A nanobody against a Campylobacteraceae phosphohistidine phosphatase

This site on a Campylobacteraceae phosphohistidine phosphatase posed a problem of mixed chemistry. A strand with available backbone groups lay among helices and loops, with hydrophobic side chains close to acidic and basic ones. A binder covering such a surface has to bury the greasy parts while compensating the polar groups for the water they lose.

Target sequence: MKFVYFIRHAKAKKEASSDFLRKLNKRGRENASSLGKFLNELSIIPQAFYTSSAVRALSTANIIAEKINFKGEFKSFDELYDFEGKNLLKFIKNLDDKFETVFIVGHNYAITNICEILSDSAIGSIPTCGIFGIGFDIEKFCDIEEKIGKVLLYDYPKKHLI

Starting nanobody (VHH): EVQLVESGGGLVQPGGSLRLSCAASGFSFSTLLMSWVRQAPGKGLEWVADITGYNDRTYYVDSVKGRFTISRDNAKKSLYLQMNSLRAEDTAVYYCARGPFGFRGRVYFSHRGQGTLVTVSS

The two are predicted to dock like this:
Amino acid sequence: MKFVYFIRHAKAKKEASSDFLRKLNKRGRENASSLGKFLNELSIIPQAFYTSSAVRALSTANIIAEKINFKGEFKSFDELYDFEGKNLLKFIKNLDDKFETVFIVGHNYAITNICEILSDSAIGSIPTCGIFGIGFDIEKFCDIEEKIGKVLLYDYPKKHLI
Amino acid sequence: EVQLVESGGGLVQPGGSLRLSCAASGFSFSTLLMSWVRQAPGKGLEWVADITGYNDRTYYVDSVKGRFTISRDNAKKSLYLQMNSLRAEDTAVYYCARGPFGFRGRVYFSHRGQGTLVTVSS
Repeated sequence: MKFVYFIRHAKAKKEASSDFLRKLNKRGRENASSLGKFLNELSIIPQAFYTSSAVRALSTANIIAEKINFKGEFKSFDELYDFEGKNLLKFIKNLDDKFETVFIVGHNYAITNICEILSDSAIGSIPTCGIFGIGFDIEKFCDIEEKIGKVLLYDYPKKHLI
Repeated sequence: EVQLVESGGGLVQPGGSLRLSCAASGFSFSTLLMSWVRQAPGKGLEWVADITGYNDRTYYVDSVKGRFTISRDNAKKSLYLQMNSLRAEDTAVYYCARGPFGFRGRVYFSHRGQGTLVTVSS
């Protein structure tokens, strides 16, 4: 089986010299830490942890990786700095089949769109620091198709707050 | 502390019905896929049914389709299994479980209750 956990980067500051360089705000760092602790409690630990190279996404991934004591393959990709998500399906279909559990940190609406398509779900918008986990009864990532994904997990910060 | 407590098991004749319940506490119940799994005497664990925490989609092993119905009540943090038209081969300890999830390339249930025994015997 193959498992892909899609994570939208945590809440970022509005101001920076460019969008690529926008840093997480304090709430964003706290939410990323809480998500990492939650995943660690569940023992949901990837073999590969991939992220957009945008500062806010990379920072989100680093905080989560620390909280789960991640020791596997960690990489950032410029091609995951993509808001439309036209490349995201191709990216996941080209993942190395030696991996069975993969985390991907990216941006809306690419993250929401791929999750809706793959799991045949009506989500609307995944909030910042939201996680959407999908299971596939397949042996190779290239066999990922629309509507075959089973939703394992959907969580986000406001679901746990007053 | 994560707790899952099953109830509703018992002795029933073939063709009978039982409703199993699972009370969950100590975690955000509504976010997670929840499952019923069973262990027949002298056998390994068998997945029976699961229900998503989002959109309430249900899935069943073929041997129970049309006879069993999984449901959840997120407000009460409860999981249910309505079992109808019970057969001798349904005799097992039934467990409420969190998952399945991926862990190092294997299907994994992160927590499981103590179980409730269902005996189907004439």

All structures and outcomes were computed rather than measured, with each change judged from its predicted interface. Residues are numbered sequentially along each chain, not by an antibody scheme. Each mutant was made from the running best and compared with it.

1. T31S gave a predicted gain over the starting design and became the running best. In CDR1, threonine had paired its backbone with that of target Y154 and rested against target D155 and K159. Serine kept the pairing and the D155 contact, left K159 and added a hydrogen bond to D155. Removing the methyl group may have let the hydroxyl meet the carboxylate more easily. The gain came although binder R57 lost its salt bridge to target D120 and binder F101 left target L152.

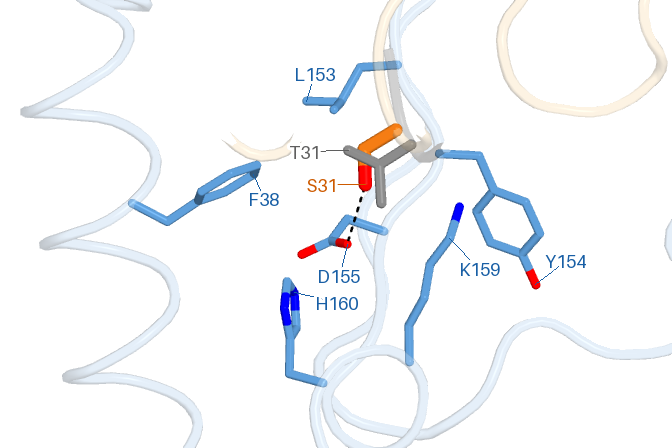
T31S is shown with the old side chain in gray, the new one in orange and target residues, including Y154, D155 and K159, in blue. Dashes in these pictures mark polar contacts in a single prediction; some don't hold up in repeat predictions, and the text doesn't count them.

2. T52E/Y108F made predicted binding far stronger, and both changes were carried forward with T31S. In CDR2, T52 had only grazed target V151, whereas the longer glutamate lay against it and hydrogen-bonded to its backbone. In CDR3, Y108 had no steady contact, and phenylalanine just brushed target L42 and S43. Among other adjustments, binder R57 gained a hydrogen bond to the backbone of target G149. The contacts suggested E52 as the larger contributor, but neither change was tested alone.

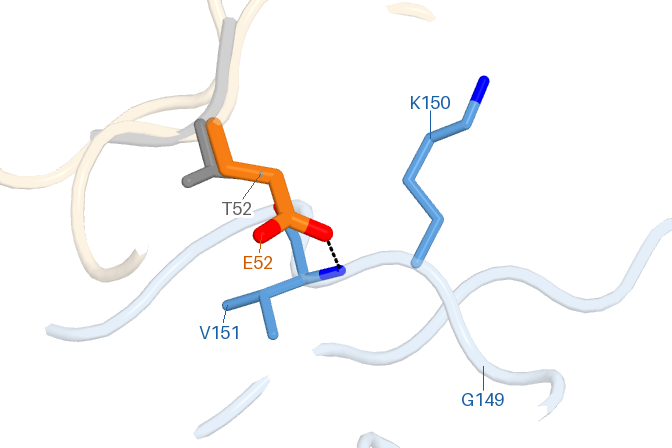
T52E is shown beside target G149, K150 and V151.

3. S30W scored below the running best. The CDR1 serine had scarcely reached target K159, and tryptophan settled against it, but the pose shifted. Binder R57 lost its bond to target G149, binder F101 left target I44, and binder R98 exchanged its salt bridge with target E41 for a hydrogen bond to the backbone of target L42. Accommodating the indole probably cost more than its contact returned.

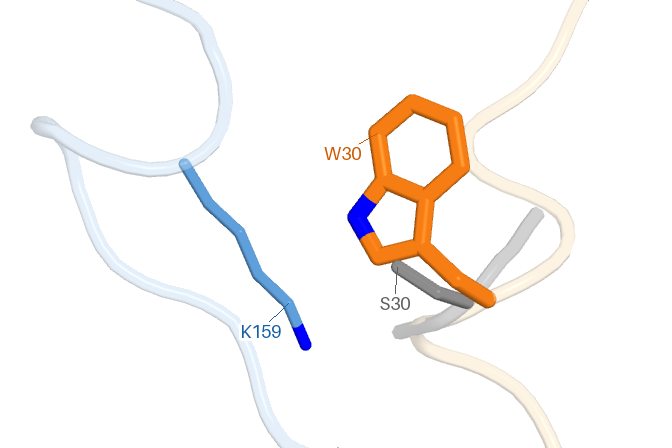
S30W is shown with target K159.

4. Y59A had a negative predicted effect. The CDR2 tyrosine had lain against target K150, which alanine could hardly reach, and the salt bridge from binder R98 to target E41 also disappeared. An aromatic ring can cover the hydrocarbon stem of a lysine, and losing that cover was a plausible cause.

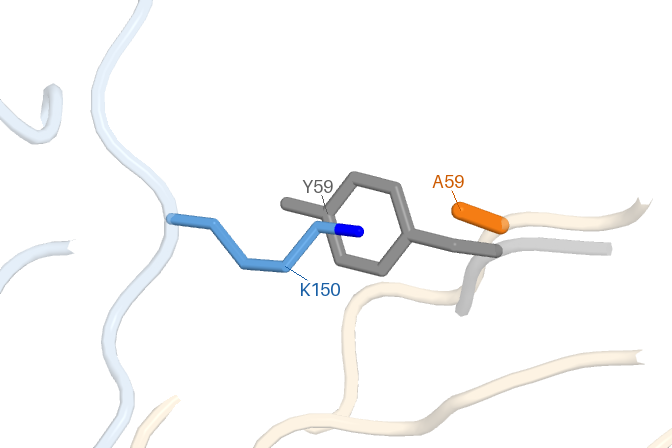
Y59A appears next to target K150.

5. N55T/Y59W produced a large predicted loss. In CDR2, N55 had hydrogen-bonded to target S121, while threonine made only glancing contact. Tryptophan preserved the packing against target K150, but binder R57 lost its bond to the backbone of target D120. Weakened hydrogen bonding to this target loop may explain the result, although a cost from the larger ring could not be excluded.

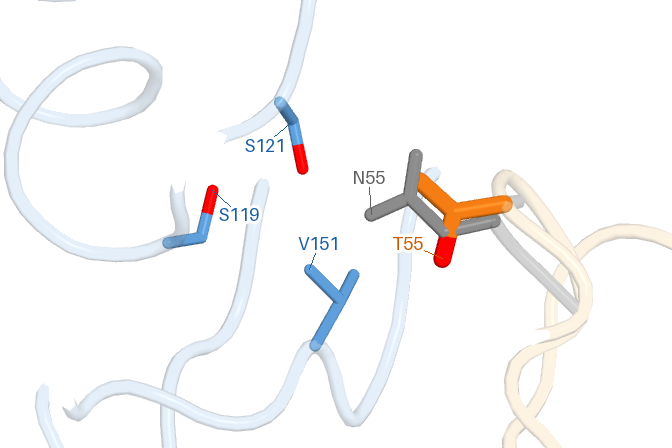
N55T is shown with target S119, S121 and V151.

6. G105Y was expected to reduce affinity. The CDR3 glycine had lightly touched target Q47 and E100, and tyrosine found no steady partner. Binder S28 and P100 picked up contacts with target F38 and F3, respectively, but binder Y54 left target A122 and binder R98 lost its salt bridge. The loop may have depended on glycine's small size or backbone freedom.

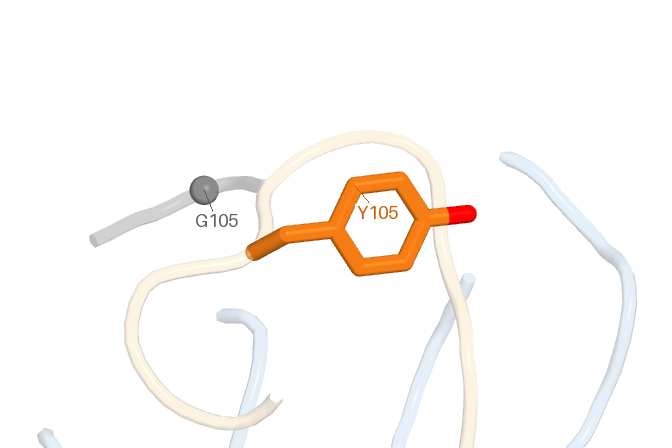
G105Y is shown with the old binder laid onto the new pose and no target residue close enough to draw.

7. With S28D/N55H, predicted binding was far weaker. In CDR1, S28 had skimmed target D155, K159 and H160. Aspartate formed a salt bridge with K159 and leaned on H160, but brought its negative charge close to D155. In CDR2, histidine retained the hydrogen bond to target S121 and added packing, while binder Y54 lost its packing on target A122 and binder R57 its bond to target G149. Charge repulsion, crowding in CDR2 or both could have been responsible.

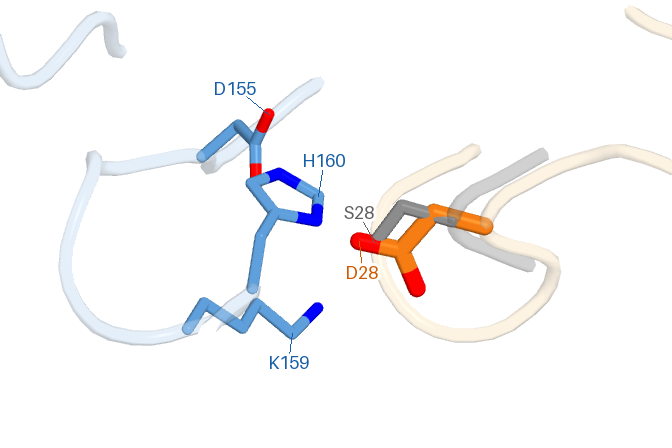
S28D appears among target D155, K159 and H160.

8. F101L/G105M scored below the running best. Binder F101 had covered target L42 and I44, and binder G105 had brushed target Q47 and E100. Neither new CDR3 side chain held a steady contact, and binder R98 lost its salt bridge. Uncovering the hydrophobic pair was a likely cost, though this mutant could not separate the two changes.

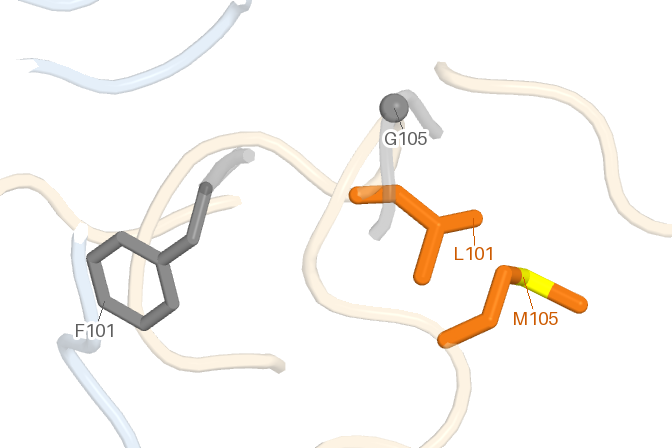
F101L/G105M is shown with the old binder overlaid on the new pose and no target residue near enough to draw.

9. Y54V led to a predicted loss. The CDR2 tyrosine had hydrogen-bonded to the backbone of target A122 and nestled against target A122, I123 and Y154. Valine kept contact with target Y154 and added V151, but gave up the loop residues. It apparently lacked both the reach and the polar tip needed to link strand and loop.

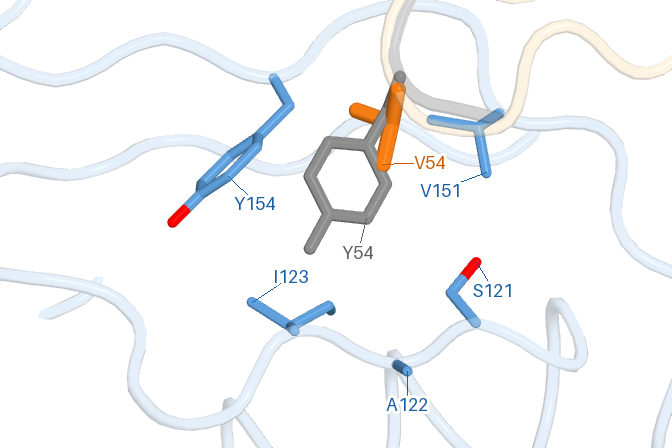
Y54V is shown with target A122, I123, V151 and Y154.

10. For L32Y/R57G, the predicted effect was strongly negative. In CDR1, tyrosine kept leucine's contacts with target L42 and L153 and added F38. In CDR2, glycine lost all of arginine's hydrogen bonds to the backbone of target S119, D120 and G149. Binder R98 also parted from target E41 and L42. Arginine is well suited to donating to several carbonyls at once, so its removal was the likelier cause, but the tyrosine may also have displaced R98.

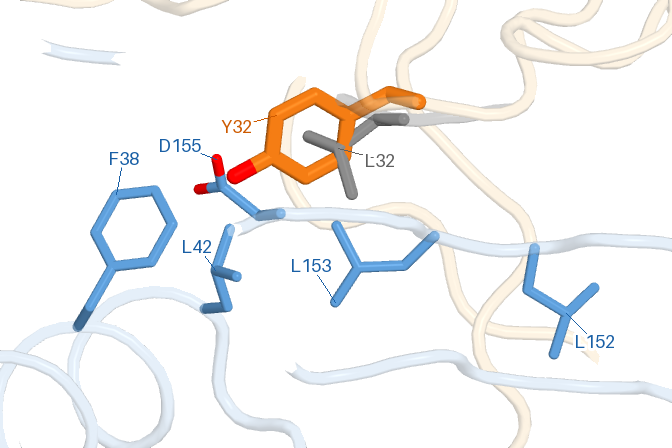
L32Y is shown near target F38, L42 and L153.

11. F101L on its own weakened predicted binding. Leucine gave up the ring's contacts with target L42 and I44 and only grazed target M1. Binder F27 and S28 gained packing on target L42 and F38, respectively, and binder R98 traded its salt bridge for a bond to the target backbone. Hydrophobic character alone seemed insufficient here, and F101L could have accounted for the loss in mutant 8.

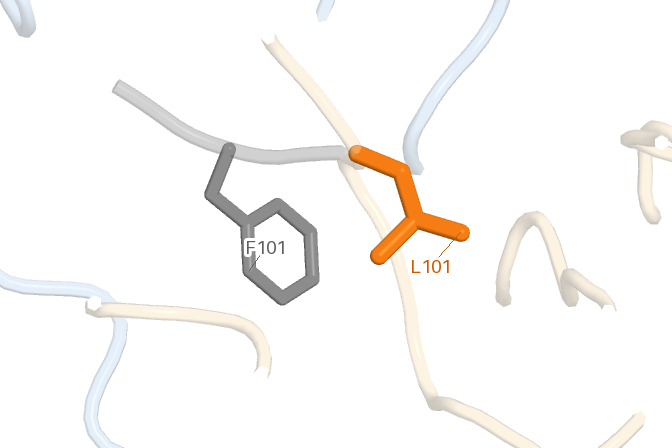
F101L is shown with the old binder placed on the new pose and no target residue within drawing range.

12. F101A was expected to reduce affinity. Alanine made no steady contact in place of those with target L42 and I44, and the salt bridge of binder R98 was again absent. New contacts, including those of binder F103 with target M1 and D137, did not compensate. Together with the leucine result, this suggested that the patch needed phenylalanine's reach or flat face.

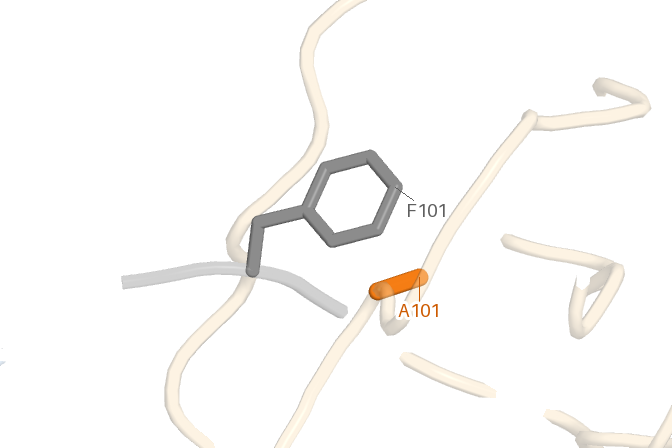
F101A is shown with the old binder laid onto the new pose, without any target residue close enough to include.

13. G102E scored far below the running best. This CDR3 glycine had sat in light contact with target F3, S43, I45 and T101. The mutant could not be placed reliably on the target, so its contacts could not be interpreted. A charged side chain may have had no room in that partly hydrophobic space, or the loop may have needed glycine to turn.

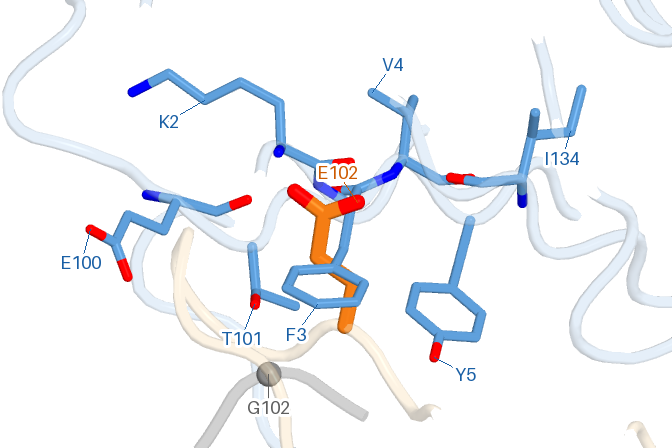
G102E is shown with the mutant laid onto the earlier design's pose, near target F3, Y5, E100 and T101.

14. S31N brought a large predicted loss. Asparagine kept serine's backbone pairing with target Y154 and its hydrogen bond to target D155, and added bonding and packing with target K159. These local contacts did not explain the result. Farther away, binder Y54 lost packing on target A122 and binder F101 on target I44, hinting that the larger residue changed how the binder sat.

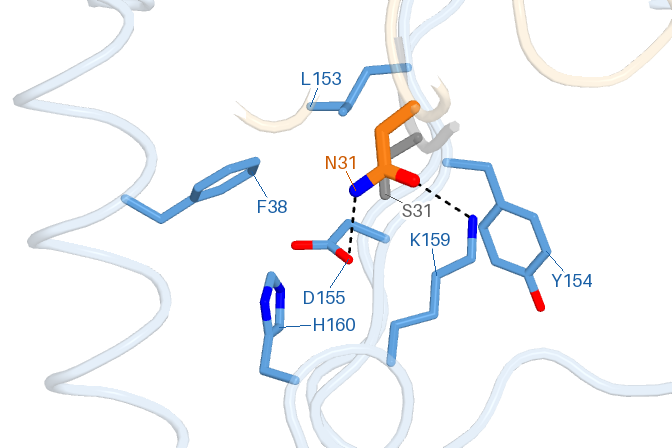
S31N is shown beside target Y154, D155 and K159.

15. The predicted effect of P100K was negative. The CDR3 proline had faintly contacted target M1, F3 and L152. Lysine rested on M1 but placed its positive charge near target K150. Binder L33 lost its packing on that lysine, binder F101 left target I44 and binder R98 lost its salt bridge. Repulsion and a less constrained loop may have outweighed a new backbone hydrogen bond from binder F103 to target E100.

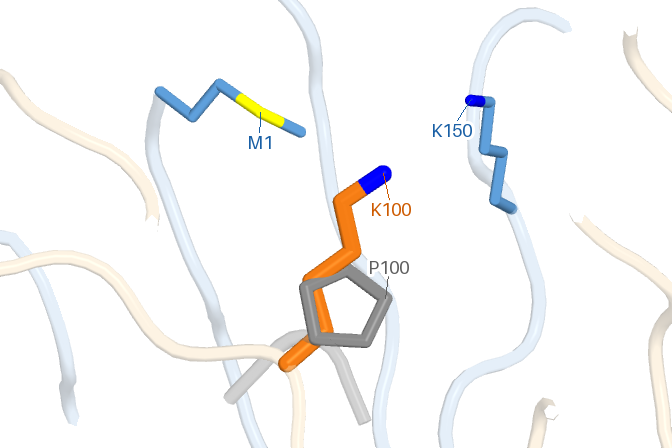
P100K appears with target M1 and K150.

16. Predicted binding was weaker with Y54W. Tryptophan retained the hydrogen bond to the backbone of target A122 and the contact with target Y154, but no longer fitted against target A122 and I123. Since valine had lost the same packing, tyrosine's shape seemed to matter beyond its ability to donate a hydrogen bond.

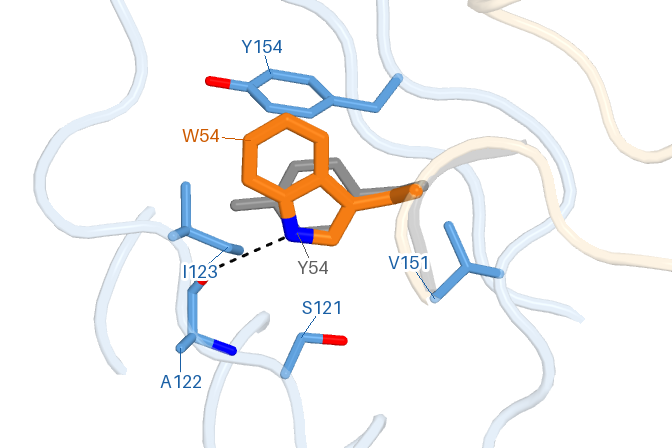
Y54W is shown among target A122, I123 and Y154.

17. R98K/R106Y was expected to reduce affinity sharply. In CDR3, lysine stayed against target L42 and bonded to its backbone, but did not reproduce arginine's salt bridge with target E41. Binder R106 had hardly met target E100, and tyrosine lay on target M1 instead. Binder F103 gained contacts with target D137 and K150, while binder F101 left target I44. Arginine's longer, forked side chain may have been needed to reach E41, but the two changes were not separated.

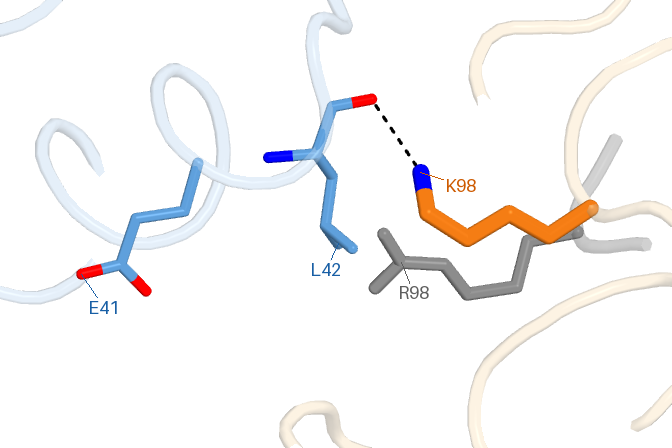
R98K is shown with target E41 and L42.

The best design overall was mutant 2, which carried T31S/T52E/Y108F. It scored far above the starting design, and its interface was predicted with confidence.

Final sequence: EVQLVESGGGLVQPGGSLRLSCAASGFSFSSLLMSWVRQAPGKGLEWVADIEGYNDRTYYVDSVKGRFTISRDNAKKSLYLQMNSLRAEDTAVYYCARGPFGFRGRVFFSHRGQGTLVTVSS

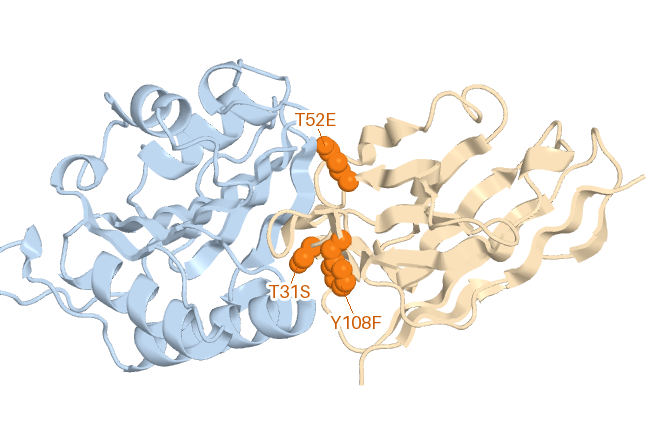
The whole final complex is shown with the target in pale blue, the binder in pale orange and the side chains that differ from the start as orange spheres.

The predictions favored a binder anchored along the target strand from K150 to D155, with binder S31 and L33 pairing backbone to backbone with target Y154 and L152. Position 31 did best with a small hydroxyl side chain facing target D155. Target K150 was held by the acidic D50 and by the hydrophobic surfaces of L33 and Y59 on the binder. Binder E52, favored in combination with F108, reached the backbone of target V151. Beside the strand, the models preferred tyrosine at binder position 54 and retained N55 and R57 as hydrogen-bonding partners for the target segment from S119 to I123.

On the other side, the favored design covered target L42, I44 and I45 with the hydrophobic binder residues L32, F101 and F103, and paired target E41 with binder R98 and framework R112. The R98 salt bridge vanished in many lower-scoring mutants, so it may be a useful sign of how well a design is seated. The predictions argued against shrinking the aromatic residues at binder positions 54, 59 and 101, adding bulk at 30, 31, 54, 102 or 105, and bringing like charges near target K150 or, less certainly, D155. They generally did not reward a new contact that came at the expense of several established ones.